# Shaping a minibinder against a DIP1984 family protein

Our target is a DIP1984 family protein from the Terrabacteria group. The site we are looking at is almost entirely helical, and brings together stretches from the beginning, middle and end of its chain.

Here is the target: MKLAEALAVRSDAQKRLEQLKARAIGCARYQEGEPPTEDPAELHREALAVIDEIERLVRRINRTNAATELEPGLTITDAIARRDALSAKHRLAGGLADAAAGRSSDEYGWGRQLRSELRYVTDLPVSELRRDADRLAQQYRELDIRLQEANWATELLE

And here is our starting minibinder, 64 residues long: SGPALSDDEKRAIIKEETADMGFRDKVLENILEFIKKFFGPKLSADETRAALKELMDALNQNNV

Predicted starting complex, target first:
Amino acid sequence: MKLAEALAVRSDAQKRLEQLKARAIGCARYQEGEPPTEDPAELHREALAVIDEIERLVRRINRTNAATELEPGLTITDAIARRDALSAKHRLAGGLADAAAGRSSDEYGWGRQLRSELRYVTDLPVSELRRDADRLAQQYRELDIRLQEANWATELLE
Amino acid sequence: SGPALSDDEKRAIIKEETADMGFRDKVLENILEFIKKFFGPKLSADETRAALKELMDALNQNNV
């Protein structure tokens, strides 16, 4: 089984678990004379079996991510953390550039008319921040492509 | 909906829909084989795109 296939099977099992939980809760009690068509105790046992399946699968996924290197010294686990950091740095650089150049989508409509007589100024290097954001976005895309390729090329351990 | 596609037709859809990822042919083949196994071998064009979208959404949740 490929790592990507395991991720898909996990996602499907999680959806099935939510369905079993909702069905069990929906028939956990009923009005006299209106018994449900399903047995909540059976649904509970089925849900527990799905939870055990998810645990076994998550343990294998985690071991595989920790043991598989995209390059020497960079595991899948490390690469995921780097990708998430690149995403956060990109949002920060873009958010600062937007704020420095003008208000973002979060405009205060507070009627601060005393402030309307003064210009907004910035000491932030807006053009440099936008170039950094573009570079970070490209680095994110390149790393994400490598991660997706690894998901499809890597055999799930155990 | 529509007629069930050949493997070559499914492969072309997968390549088109993932073009911005630049996947090698071996990776495209692995995706095709999994879609056939998990969603069934008799998929139309629309069903192939839907299966691929569901698969890619699940892969974006690789986080632990």
């Amino acid at each position: 089984m490929k790592l990507a296939e395991a991720l898909a099977v996990r996602s499907d099992a999680q959806k099935r678990l939510e369905q079993l939980k909702a069905r069990a809760i929906g028939c956990a009690r009923y009005q006299e004379g209106e018994p449900p068509t399903e047995d909540p105790a059976e649904l509970h046992r089925e849900a527990l079996a799905v939870i055990d399946e998810i645990e076994r699968l998550v343990r294998r996924i985690n071991r595989t991510n920790a043991a598989t290197e995209l390059e020497p010294g960079l595991t899948i686990t490390d690469a995921i953390a780097r990708r998430d950091a690149l995403s956060a740095k990109h949002r920060l650089a873009g958010g600062l550039a937007d704020a420095a150049a003008g208000r973002s989508s979060d405009e205060y409509g507070w009627g601060r008319q005393l402030r309307s007589e003064l210009r907004y100024v910035t000491d932030l290097p807006v053009s440099e921040l936008r170039r950094d954001a573009d570079r970070l976005a490209q680095q994110y895309r390149e790393l994400d492509i490598r991660l997706q390729e690894a998901n499809w090329a890597t055999e799930l351990l155990e | 909906s529509g007629p069930a596609l050949s493997d070559d037709e499914k492969r072309a859809i997968i390549k088109e829909e993932t073009a911005d990822m630049g996947f090698r042919d071996k990776v495209l083949e692995n995706i095709l084989e999994f879609i056939k196994k998990f969603f069934g071998p008799k998929l139309s064009a629309d069903e192939t795109r839907a299966a691929l979208k569901e698969l890619m959404d699940a892969l974006n949740q690789n986080n632990v």

Every structure here is predicted, and every binding outcome is computed from those structures rather than measured.

At the start, binder residues V27, N30, I31 and F34 on helix 2, L55 on helix 3 and L59 in the tail surround target W152. To one side, binder M21 and F23 cover target I145, Q148 and E149. To the other, the binder lies along the target's N-terminal helix. We make each mutant from the current lead, the best design so far, and compare it with that lead.

## Helices 2 and 3

Let's begin with R24P+F34A+F38L. Binder R24, in a loop, grazes target E149. On helix 2, F34 rests against target E5, A8 and W152, and F38 against D12. The combination is predicted to be neutral, so the starting design stays. P24 now sits against E149, A34 still reaches E5 and W152, and L38 only brushes A8 and V9. Small gains and losses may be cancelling.

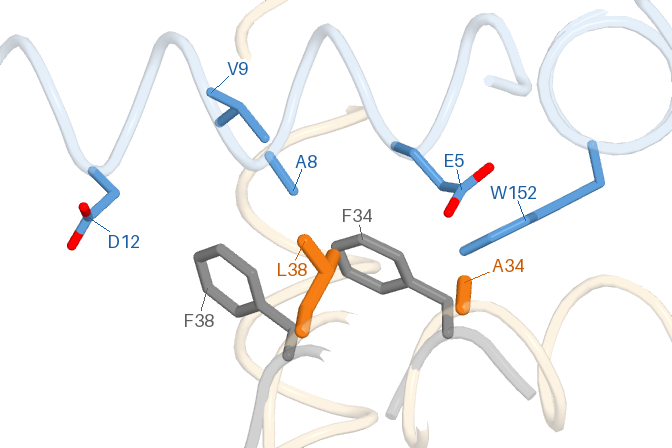
F34A and F38L near target E5, A8, V9, D12 and W152, with old side chains gray, new ones orange and target residues blue. Throughout, dashed lines are the polar contacts of just the one model drawn; the text counts only contacts that most of the models share.

Now take F34Q+L55P+A58I. Along with that same phenylalanine, we change two helix 3 residues: L55, which touches target W152, and A58, which skims target A8 and S11. Predicted affinity is far lower. The binder cannot be placed reliably, so we have no contacts to read. Proline may disrupt helix 3, though any of the substitutions could contribute.

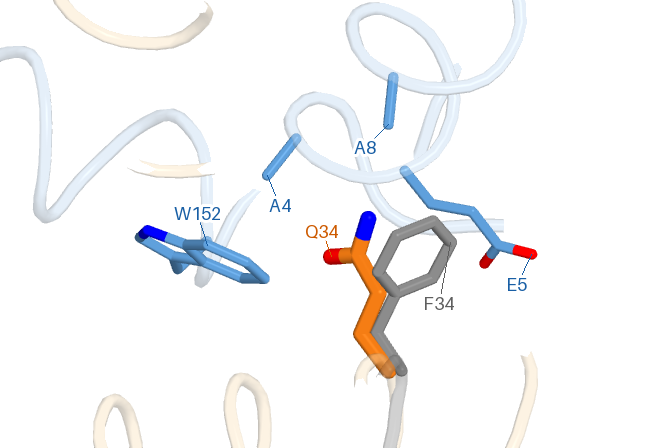
F34Q with target A4, E5, A8 and W152.

F34A+M56Q removes the ring beside target E5, A8 and W152, and changes a helix 3 methionine that has no consistent target contact. This is a better predicted binder, and it becomes the current lead. A34 keeps E5 and W152, binder F38 moves from target D12 to E5 and V9, and binder A58 settles on A8, although binder E54 loses its salt bridge to target K15. Perhaps alanine lets the helices sit closer, but this pair doesn't separate the two effects.

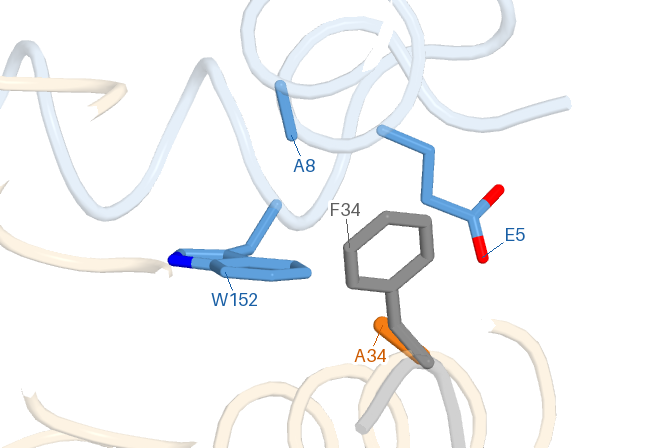
F34A beside target E5, A8 and W152.

## The tail and the residues facing the target's C-terminal helix

N62E changes a tail asparagine that, in the current lead, only grazes target R10. The substitution is predicted to be beneficial, and we carry it forward. E62 forms a salt bridge with R10, lies against target L7, R10 and S11, and hydrogen bonds to the side chain and backbone of S11. Its added reach and negative charge plausibly suit the positively charged arginine.

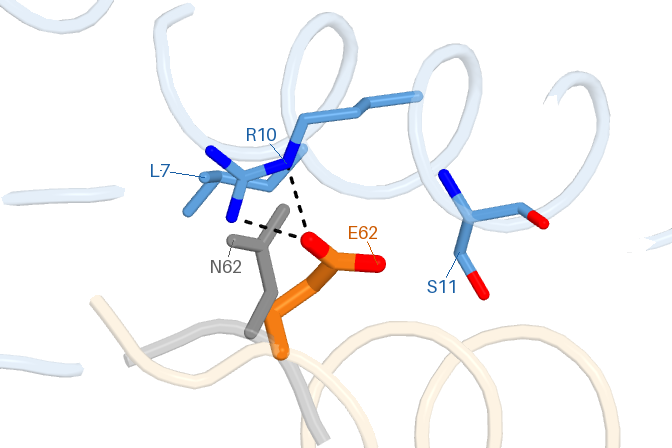
N62E with target L7, R10 and S11.

In N30L+A34R+E62L, we replace that glutamate, the alanine against target E5 and W152, and binder N30, which hydrogen bonds to the W152 backbone. This is a much poorer predicted binder, with no dependable bound arrangement. Leucine side chains cannot make the old polar interactions, and arginine may fit badly at position 34, but we cannot divide the blame.

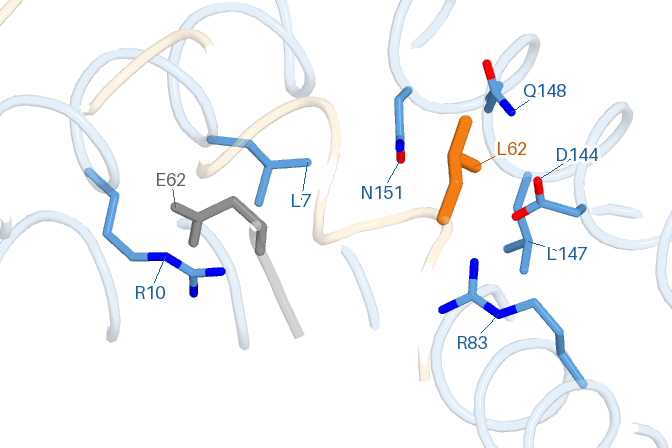
E62L, laid onto the earlier design's pose, near target L7, R10, R83, Q148 and N151.

What about F23S? This phenylalanine, in the loop between binder helices 1 and 2, lies across target Q148 and E149. Predicted affinity falls sharply. Serine makes no lasting contact, the binder shifts, and even E62 in the tail loses contacts with target L7 and S11. Glutamine and glutamate have carbon stems that a ring can cover, and that packing probably helps position the whole binder.

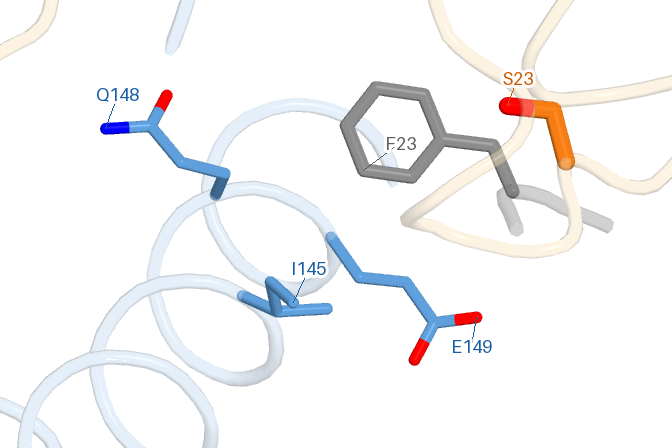
F23S with target I145, Q148 and E149.

E62Q takes the charge off the residue that pairs with target R10 and touches L7 and S11. Predicted affinity is about unchanged, and we keep E62. Glutamine retains the packing and hydrogen bonds to target R10 and Q14. So a neutral polar side chain of the same length can apparently make up for the salt bridge.

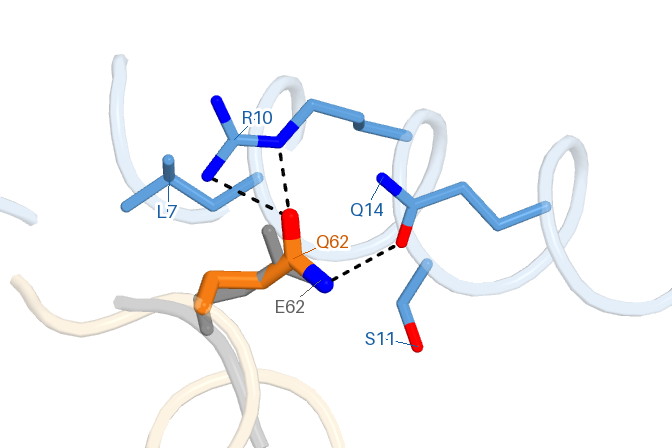
E62Q among target L7, R10, S11 and Q14.

With N30G, we remove the helix 2 side chain that hydrogen bonds to the backbone of target W152. This is predicted to be strongly deleterious. Glycine hardly reaches W152, and binder E62 loses a hydrogen bond to target S11. We may be paying twice, once for the missing bond to W152 and again for putting a flexible glycine in a helix.

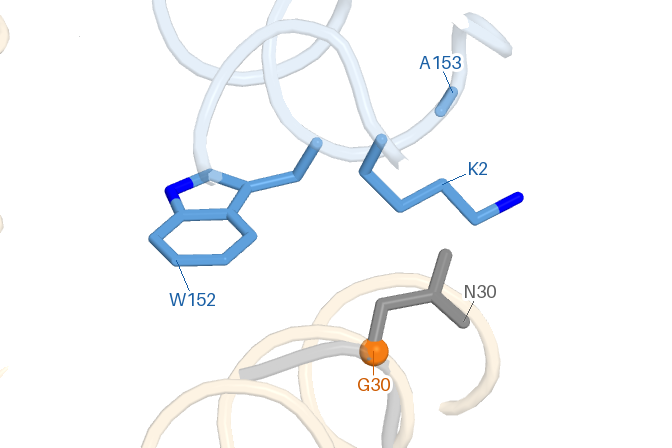
N30G near target K2, W152 and A153.

Back in the tail, N63S replaces an asparagine with no regular partner on the target. The mutant is a poorer predicted binder. Serine does gain hydrogen bonds to target D84, but neighboring E62 loses its R10 salt bridge, its L7 packing and a hydrogen bond to S11. Binder E54 also approaches the like-charged target D12. The new bonds seem to cost more elsewhere than they bring.

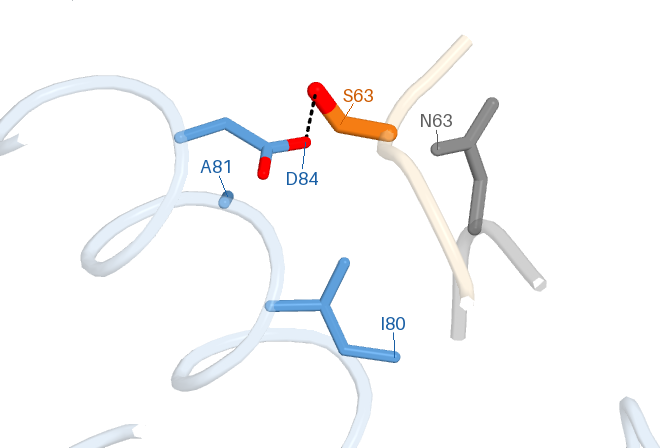
N63S near target I80, A81 and D84, with the old binder laid onto the new pose.

I31Y puts an aromatic ring where a helix 2 isoleucine meets target W152. Predicted affinity is lower. The tyrosine hydrogen bonds to target Q148 and the binder shifts. Some new polar contacts appear, but binder M21, F23 and V27 come away from target Q148, E149 and W152, respectively. Tyrosine is probably too bulky for the original packing.

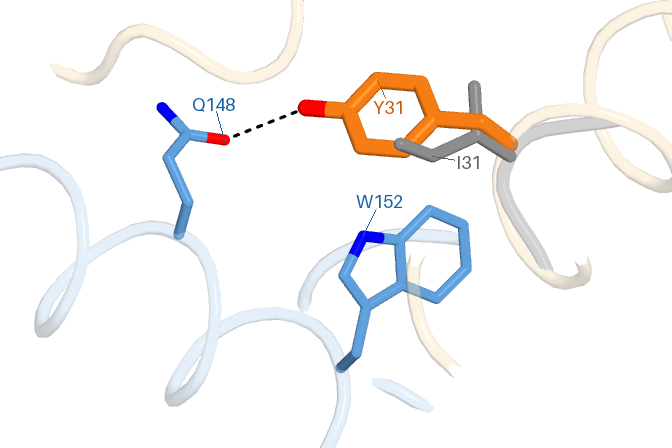
I31Y beside target Q148 and W152, with the old binder laid onto the new pose.

Consider N30W+I31L+E62V. Binder N30 and I31 both engage target W152, while E62 engages L7, R10 and S11. Together, the substitutions are predicted to be highly deleterious. In a shifted pose, W30 lies against target A4, E5 and W152, but L31 only skims W152, V62 drifts toward target I80 and R83, and binder A34 loses its packing. The large ring may displace helix 2, though we haven't tested it alone.

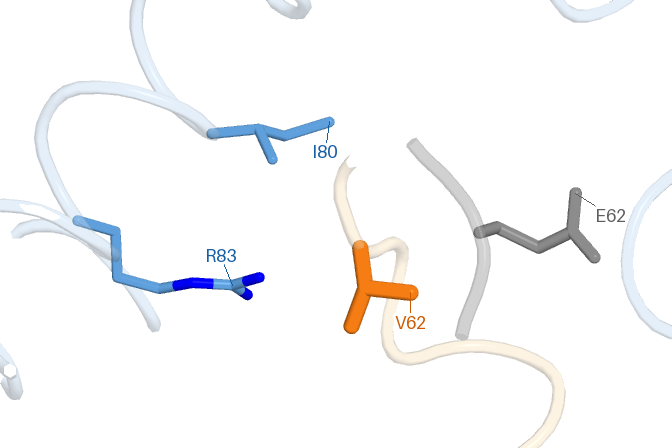
E62V near target I80 and R83, with the old binder laid onto the new pose.

## Helix 1 and the tail

D20W+E62Y replaces a helix 1 aspartate that brushes target I145, along with the glutamate paired with target R10. Predicted affinity drops steeply, and no trustworthy pose emerges. Losing the polar contacts at position 62 is one possible cause, and having to accommodate two large rings is another.

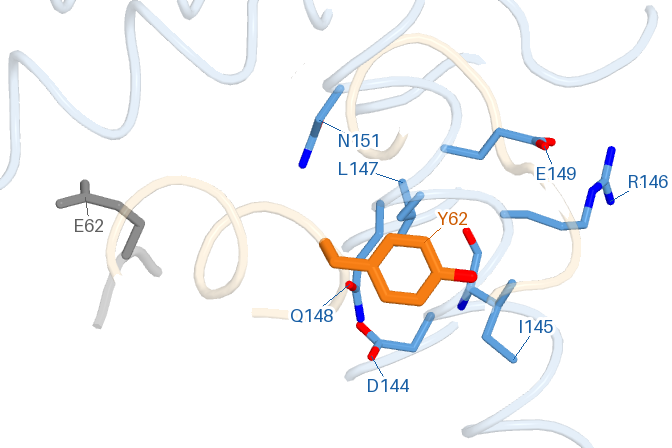
E62Y, laid onto the earlier design's pose, near target D144 through E149 and N151.

E62L+V64A changes that glutamate again, together with the binder's terminal valine, which rests on target L7 and I80. We get a far poorer predicted binder. L62 still touches L7 and R10 but offers no salt bridge or hydrogen bond, and A64 scarcely reaches I80. The tail gives up both polar and hydrophobic contacts, and either loss could matter.

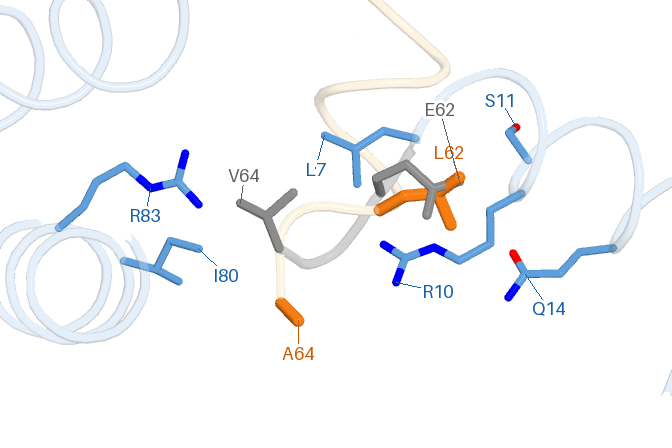
E62L and V64A with target L7, R10, S11, Q14, I80 and R83.

D20W+M21K+E62Q alters the aspartate near target I145, the glutamate at target R10, and binder M21, which covers I145 and Q148. This is predicted to be very deleterious. W20 takes up I145 and Q148, K21 finds no stable contact, Q62 turns to target L7, I80 and N151, and binder L55 leaves W152. Since E62Q alone is neutral, suspicion falls on the helix 1 pair, perhaps on placing a charge beside hydrophobic I145.

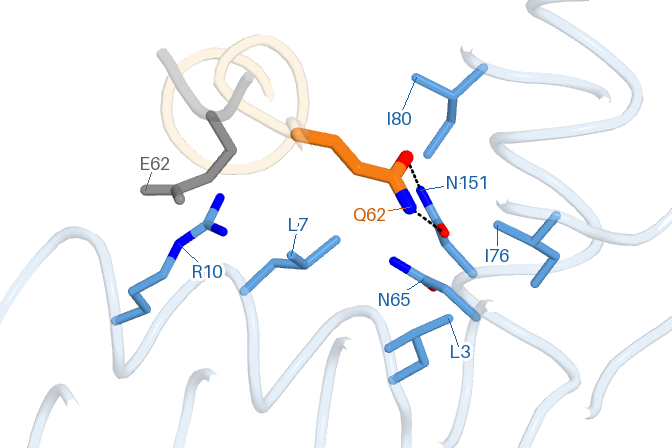
E62Q with target residues including L7, R10, I80 and N151.

Next is D20P+R24P+L59A. In the current lead, binder D20 grazes target I145, R24 forms a salt bridge with target E149, and L59 touches target A4, L7 and W152. Predicted affinity is higher, and all three substitutions go forward. P20 still grazes I145, P24 rests on E149, and A59 keeps only A4. Binder Q61 now lies against target L7 and I80 and hydrogen bonds to N65, while E62 gives up contacts with L7 and S11. The prolines may stiffen the turn out of helix 1, and alanine may let the tail rearrange, but the credit belongs to the set.

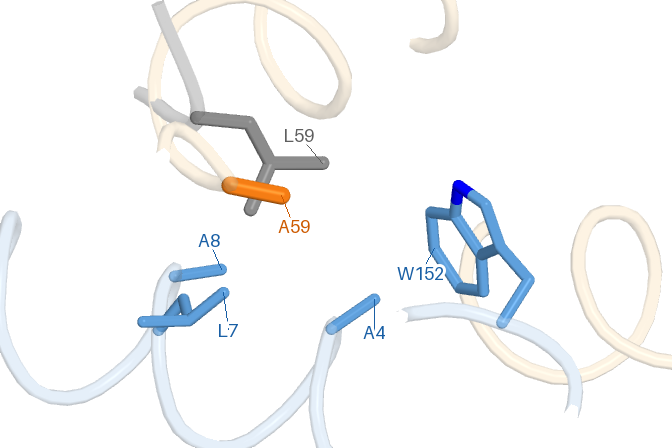
L59A with target A4, L7, A8 and W152.

## Around target W152, E149 and D84

A34K puts a lysine where the helix 2 alanine meets target E5 and W152. It is predicted to be severely deleterious, and the binder has no reliable placement. You might expect lysine to pair with E5, but mutants with glutamine or arginine here also lose their pose. Since phenylalanine is tolerated, polarity beside the tryptophan seems a likelier problem than size alone.

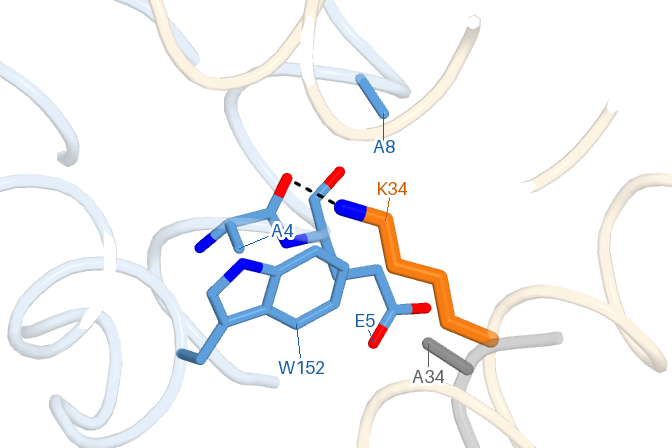
A34K near target A4, E5, A8 and W152.

F23K tries lysine in place of the ring over target Q148 and E149. Predicted affinity is much lower. K23 makes only glancing contact with E149, binder P24 loses that same partner, and M21 slides from target I145 to E149. As with serine, the missing ring is the likely cause, and an opposite charge doesn't appear to compensate.

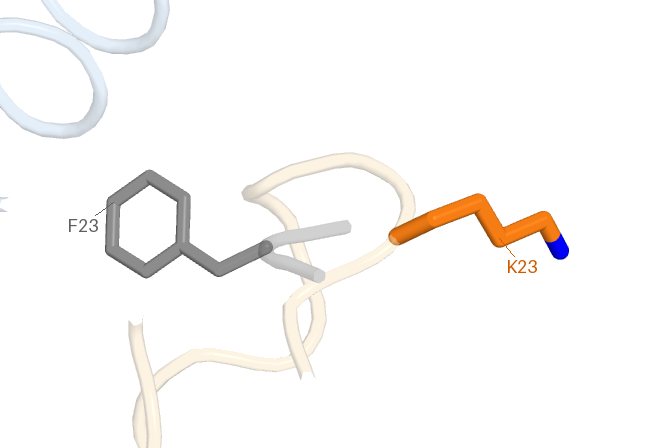
F23K, with the old binder laid onto the new pose and no target residue close enough to draw.

N63F changes a tail asparagine that, in the current lead, hydrogen bonds to target D84. The substitution is predicted to be neutral, so N63 stays. Phenylalanine leans on D84 instead, while binder F38 loses contact with target A8. Packing may roughly repay the lost hydrogen bond.

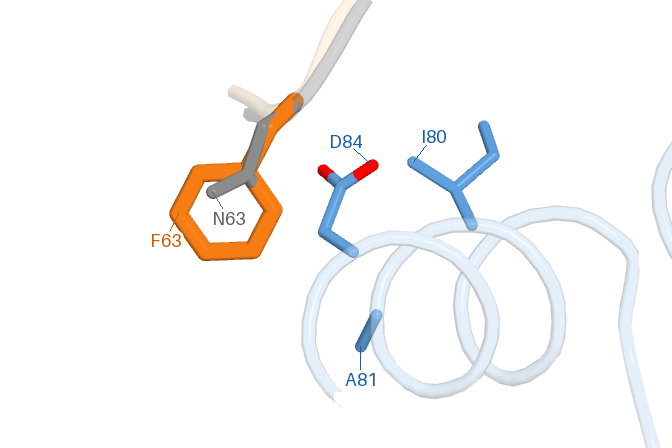
N63F beside target I80, A81 and D84.

Q56M restores the original methionine on helix 3, where glutamine lightly touches target Q148. This is a better predicted binder, and we keep it. M56 now reaches target W152, and binder E62 adds packing against R10, although F38 leaves A8. Methionine has no consistent contact in the starting design, so the intervening substitutions may have brought its flexible, hydrophobic side chain within reach of the tryptophan.

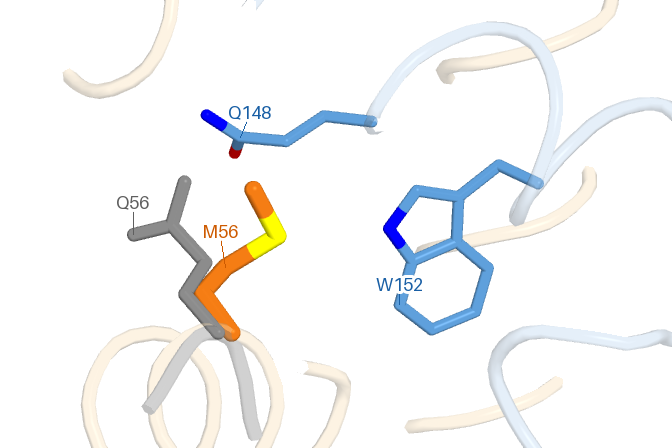
Q56M with target Q148 and W152.

## The whole interface

That last mutant is our best overall, and a far better predicted binder than the start, with a confidently modelled interface. Its net changes are D20P+R24P+F34A+L59A+N62E.

Here is its sequence: SGPALSDDEKRAIIKEETAPMGFPDKVLENILEAIKKFFGPKLSADETRAALKELMDAANQENV

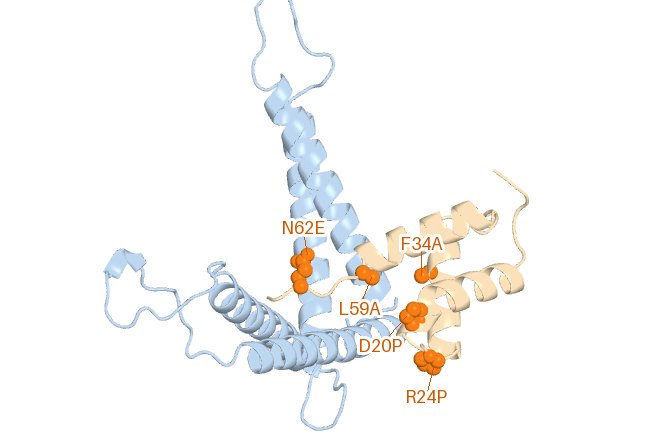
The final complex, with the target pale blue, the binder pale orange and side chains that differ from the start as orange spheres.

So what does this target want? The predictions favor a nonpolar cradle around target W152, built from binder V27, I31, A34, L55 and M56, with N30 hydrogen bonding to the tryptophan's backbone. Beside it, they favor an aromatic ring at binder position 23 over target Q148 and E149, with hydrophobic M21 on target I145.

In the tail, they favor a long polar side chain at position 62, glutamate or glutamine, facing target R10. Binder Q61 and N63 extend the interface toward target N65, I80 and D84, although position 63 also accepts phenylalanine. Prolines at binder positions 20 and 24 and alanine at 59 are supported as a group.

The predictions argue against serine or lysine at binder position 23, glycine at 30, tyrosine at 31 and long polar or charged side chains at 34. Hydrophobic or aromatic residues at 62 also deserve caution, though we see them only in combinations. Throughout, the predictions favor judging a substitution across the whole interface, because a new hydrogen bond in one place can come with greater losses in another.